# Side-chain requirements of a minibinder for a GerAC-like protein

The target is a spore germination GerAC-like C-terminal domain-containing protein from Bacillaceae.

Target sequence: MQKLIKYMVASSLLFLSGCWDHAELTEYVFVQSLAIDQKKDGRIKLTTQFYKPAPKIASAGGGGESYFELETEAKSVFDAIRDVTIHLGRKANWGHVRFIVISEKVARKQYLGSVLDFFFRDHEPRLLTGVAVTEGSAADYLKEKPHVENTVSEQLNEVTKTGSKFSAKTYPANLFTIGKQLHSEVDTVYVPYLKKENAKENSIFVDGLSLFQGGKLKTIISNKETKSLMLALNDFQFGIISITCKGSKLQESFEITESHTNSSLEIKKGVVHYSLQPKLQASIGELECSKVETKHQLEVLHKKLEKQVNHNLMALLKQSQKKNIDIIGLGNHIYRSNPREWQRMKKEKVPYYKDAVFHVKSEVNILNTGTDISKPFHKKY

Starting minibinder sequence: HKMSNEETIYFIMWLIRTLQYLLEKQANGGGSDPEAAEENQEQIEEVIEYLQYLIQRYIERNR

All structures and effects on binding described here are computed, and none has been tested experimentally.

## The central hydrophobic patch and its charged rim

The first design, F11M+Y21K+E46F, alters both binder helices. In the starting binder, Phe11 lies against target Phe120, Gly179, Lys180 and His183, Tyr21 touches target Pro125, and Glu46 meets target Phe176 while forming a salt bridge with Lys180. The variant is predicted to bind far less strongly than its parent, the best design so far, and is set aside. It has no reliable modeled position on the target, and the loss cannot be assigned to any one substitution.

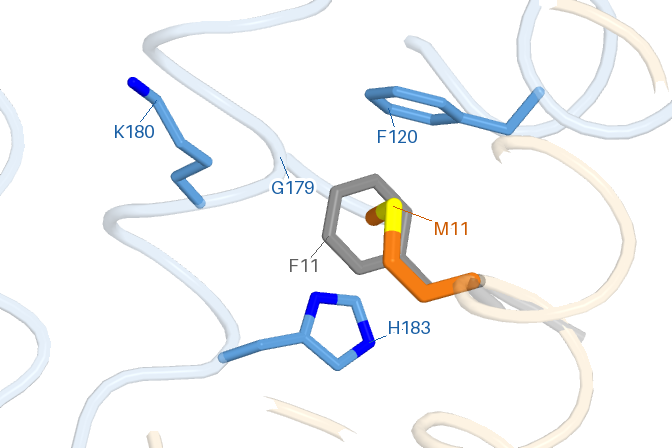
F11M, overlaid on the parent's pose, with the old side chain in gray, the new one in orange, and target Phe120, Gly179, Lys180 and His183 in blue. The close-ups each come from a single predicted structure, whose polar contacts are dashed; the discussion ignores those that don't recur across predictions.

R57T replaces a second-helix arginine that hydrogen-bonds to the backbone of target His183, touches Ser184 and Tyr335, and pairs with Glu185. The prediction is neither gain nor loss, so the parent stays. Binder Thr57 makes no lasting target contact, which suggests that the arginine contributes little net energy here, as is common for exposed salt bridges.

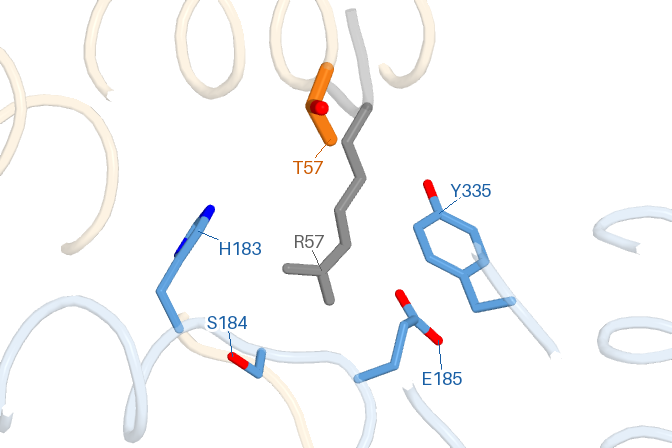
R57T with target His183, Ser184, Glu185 and Tyr335.

F11M alone removes the first-helix ring that sits among target Phe120, Gly179, Lys180 and His183. This variant is expected to bind less tightly than the parent and is not retained. Its placement is uncertain, but a flexible methionine probably fills this site less well than a flat, rigid ring.

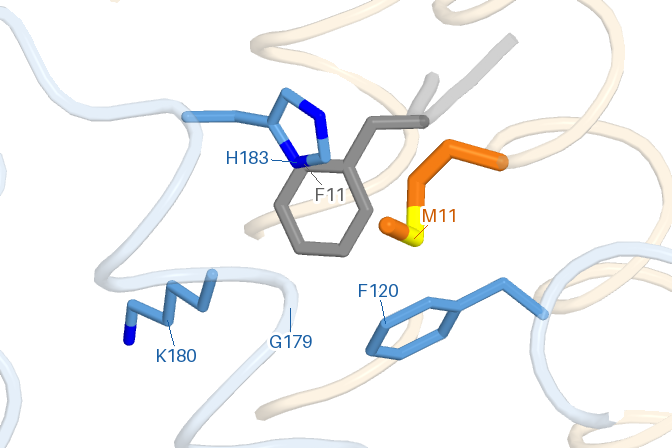
F11M with target Phe120, Gly179, Lys180 and His183.

E46D shortens the second-helix glutamate that touches target Phe176 and pairs with Lys180. Computed binding is far stronger, and this design becomes the parent. Binder Asp46 stays against target Phe176 but loses the salt bridge. Binder Trp14 and Arg17 gain hydrogen bonds to the target backbone at Pro125, and binder Thr18 gains one at Arg126, although some nonpolar contact with that loop is lost. The shorter side chain may let the helices settle into better hydrogen-bonding geometry.

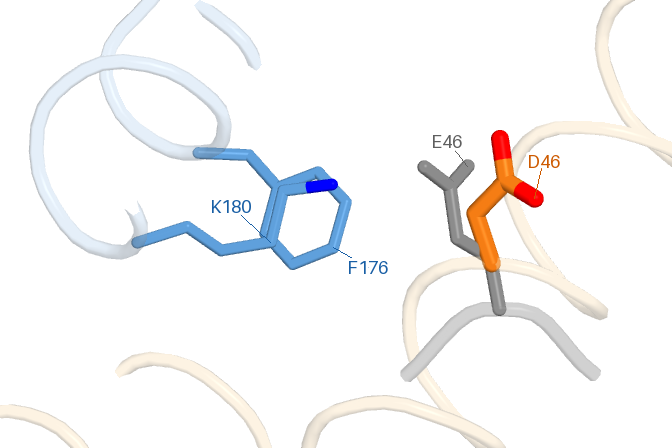
E46D with target Phe176 and Lys180.

## The first helix and the facing target loop

L15T changes a binder leucine that rests on target Phe176. The variant is dropped, with much worse predicted binding. No dependable complex emerges; threonine, being shorter, polar and β-branched, may both uncover the target ring and weaken the helix.

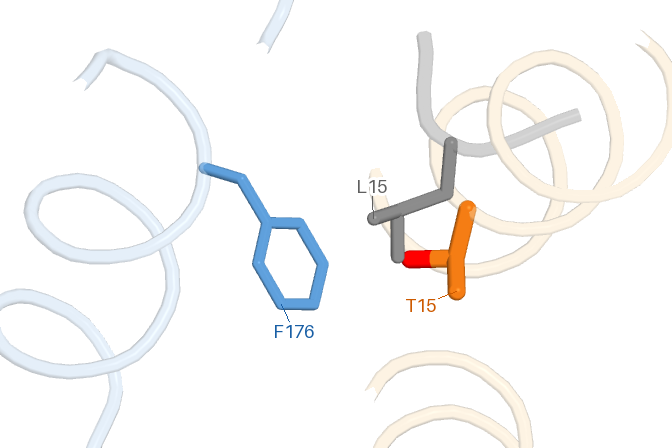
L15T with target Phe176.

H1I+F11N+Y21W replaces the terminal histidine hydrogen-bonded to target Tyr111, the phenylalanine beside target Phe120 and His183, and the tyrosine now against target Arg126 and Leu127. This design is modeled as binding far less tightly than the parent, which is retained. The variant cannot be placed with confidence. Polar asparagine at binder position 11 is a plausible cause, given the result for F11M, but the other substitutions may contribute.

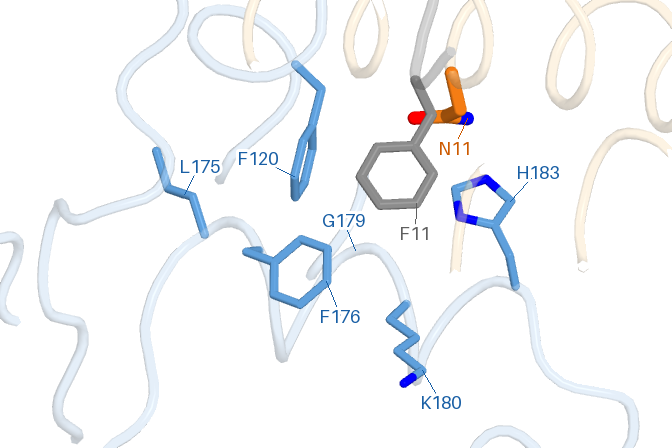
F11N with target Phe120, Leu175, Phe176, Gly179, Lys180 and His183.

R17S removes an arginine that hydrogen-bonds to the target backbone at Asp122, His123 and Pro125. The variant is predicted to bind far less strongly than the parent and is discarded. Binder Ser17 only grazes target His123 and Pro125, while binder Trp14 and Thr18 lose their hydrogen bonds to the loop. Serine appears too short to replace a guanidinium group that reaches the backbone carbonyls, and contacts gained elsewhere do not compensate.

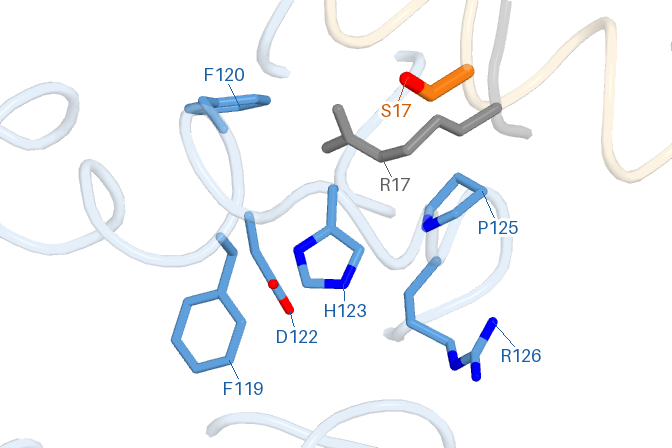
R17S with target Phe119, Phe120, Asp122, His123, Pro125 and Arg126.

Y21E puts an acid in place of the ring lying against target Arg126 and Leu127. It is rejected, as computed binding is far worse. No clear binding arrangement is found. Although a target arginine is nearby, this site seems to suit a broad aromatic surface better than a negative charge.

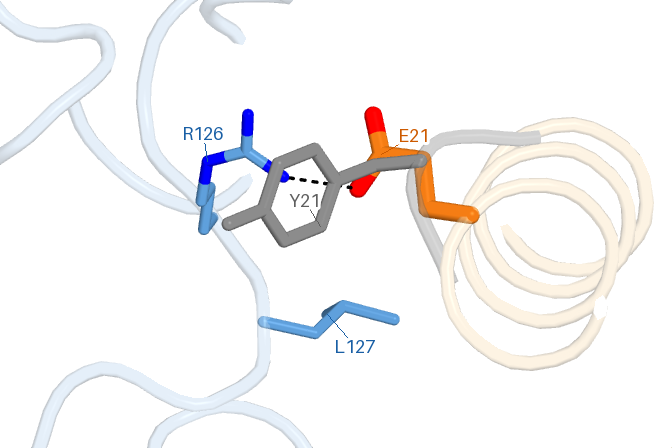
Y21E with target Arg126 and Leu127.

T18V+Q43M alters a residue on each helix; both touch target Leu128, and the threonine also hydrogen-bonds to the backbone of target Arg126. The variant is expected to bind far less tightly, leaving the parent unchanged. Its contacts cannot be read reliably. Valine resembles threonine in shape but lacks the hydroxyl, a possible explanation that cannot be separated from the effect of Q43M.

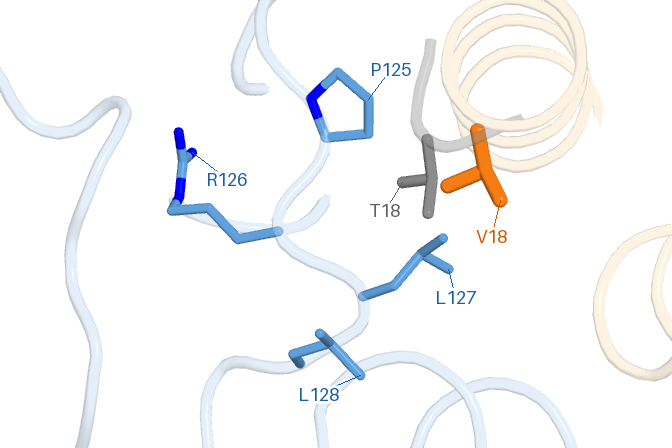
T18V with target Pro125, Arg126, Leu127 and Leu128.

## The amino terminus and the second helix

M3P+Y50A changes a terminal-loop methionine touching target Leu182 and His183, and a second-helix tyrosine touching target Phe176 and Lys180. Modeled binding is stronger than the parent's, and both substitutions are carried forward. Binder Pro3 still meets target His183, and binder Ala50 keeps both of the tyrosine's partners. Binder Tyr53 gains contact with target Ser184 and a hydrogen bond to the Glu185 backbone, while the first helix loses some hydrogen bonds. Alanine may permit a closer approach, or proline may stiffen the terminus.

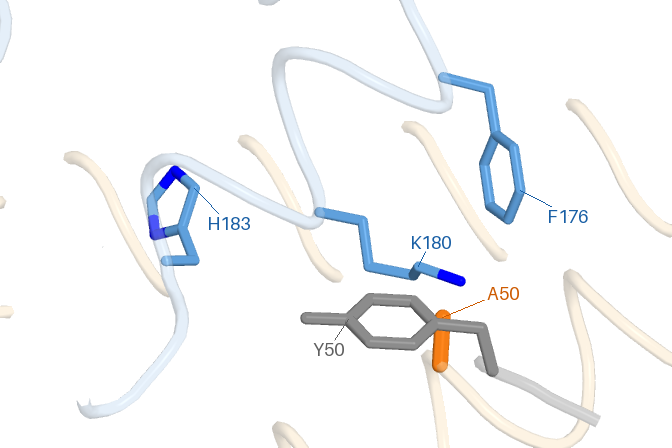
Y50A with target Phe176, Lys180 and His183.

H1R replaces the binder's first residue, which lies against target Tyr111. The variant is kept as the new parent, with better predicted binding. Binder Arg1 preserves that contact and adds a backbone-to-backbone hydrogen bond with target Gly214. Binder Arg17 also bonds to the backbone of target Phe120, and binder Arg57 reaches target Tyr335. Since the new terminal bond involves no side chain, the benefit may reflect positioning more than charge.

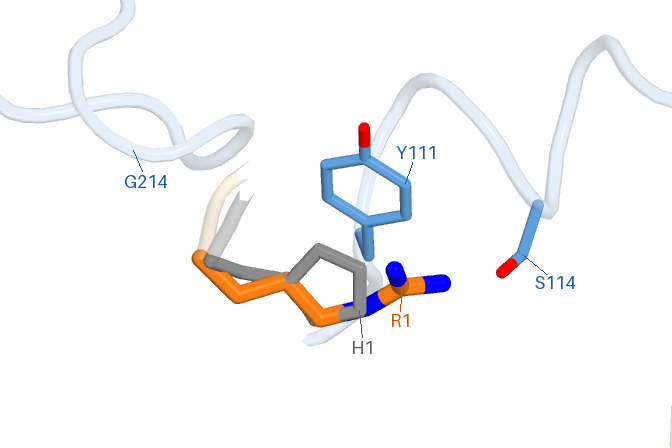
H1R with target Tyr111, Ser114 and Gly214.

## The surface around target Phe120 and Leu127

W14F+Q43L changes a tryptophan that hydrogen-bonds to the backbone of target Phe119 and contacts Phe120, Leu127, Leu175 and Phe176, along with a glutamine beside target Leu127. The variant is computed to bind about as tightly as the parent and is not adopted. Binder Phe14 meets target Phe120, Arg126 and Leu175, and binder Leu43 meets target Leu128 and Phe176. The tryptophan's hydrogen bond appears dispensable, although the substitutions could offset each other.

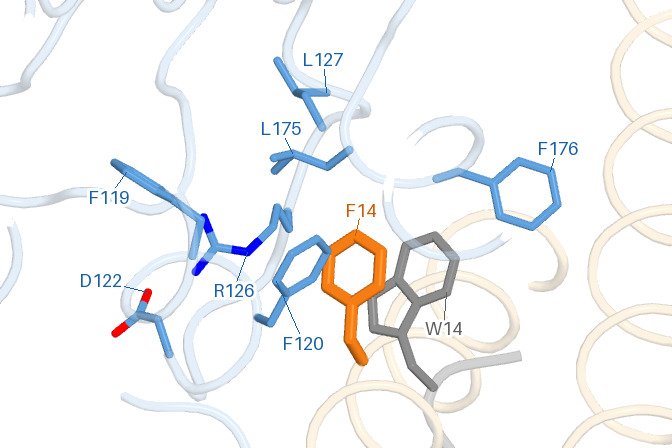
W14F with target Phe119, Phe120, Asp122, Arg126, Leu127, Leu175 and Phe176.

W14F+T18S+A50T changes the same tryptophan, the threonine now against target Leu127, and the alanine against target Phe176 and Lys180. The variant is predicted to bind more strongly than the parent and replaces it. Binder Phe14 touches target Phe120, Arg126, Leu127 and Leu175, while binder Ser18 and Thr50 keep their predecessors' partners. Binder Asp46 gains a salt bridge with target Lys180, and binder Tyr53 a hydrogen bond to target Glu185, though binder Tyr10 and Arg57 lose hydrogen bonds. Redistributing bulk between the helices may improve the fit, but no substitution can be credited alone.

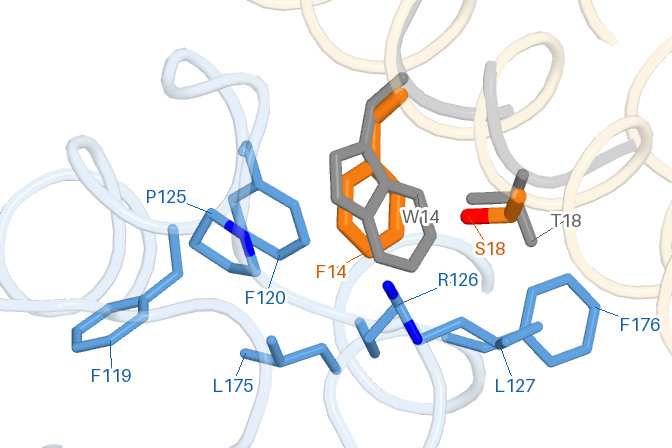
W14F+T18S with target Phe119, Phe120, Pro125, Arg126, Leu127, Leu175 and Phe176.

## The interface as a whole

The best design overall carries H1R+M3P+W14F+T18S+E46D+Y50T. It is predicted to bind far better than the starting binder, with a confidently modeled interface.

Final sequence: RKPSNEETIYFIMFLIRSLQYLLEKQANGGGSDPEAAEENQEQIEDVIETLQYLIQRYIERNR

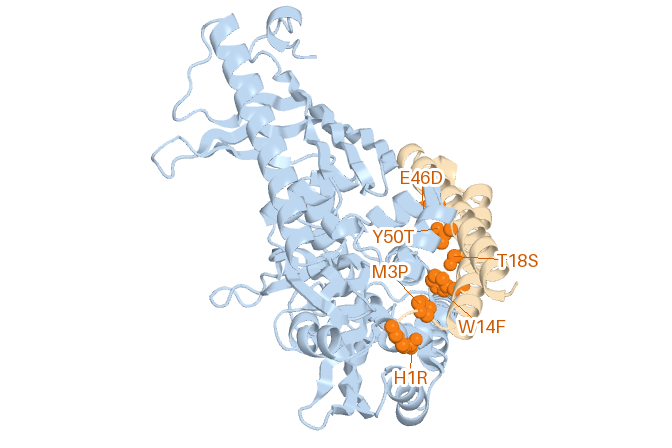
The final complex, with the target in pale blue, the binder in pale orange, and side chains that differ from the start as orange spheres.

The predictions favor a hydrophobic first-helix face against target Phe120, Leu175 and Phe176, with phenylalanine at binder position 11, an aromatic ring at 14 and leucine at 15. Along the target loop from Asp122 to Leu127, they favor binder Arg17 for its reach to the backbone, Tyr21 for its broad ring and, less certainly, a small hydroxyl-bearing residue at 18.

On the binder's second helix, aspartate is strongly preferred to glutamate at 46, and alanine or threonine at 50 accompanies predicted gains, whereas Arg57 appears replaceable in the starting design. The amino terminus benefits from arginine at 1 and possibly proline at 3. The changes to avoid, according to the models, are removing the ring at 11, placing short polar residues at 15 or 17, and introducing an acid at 21.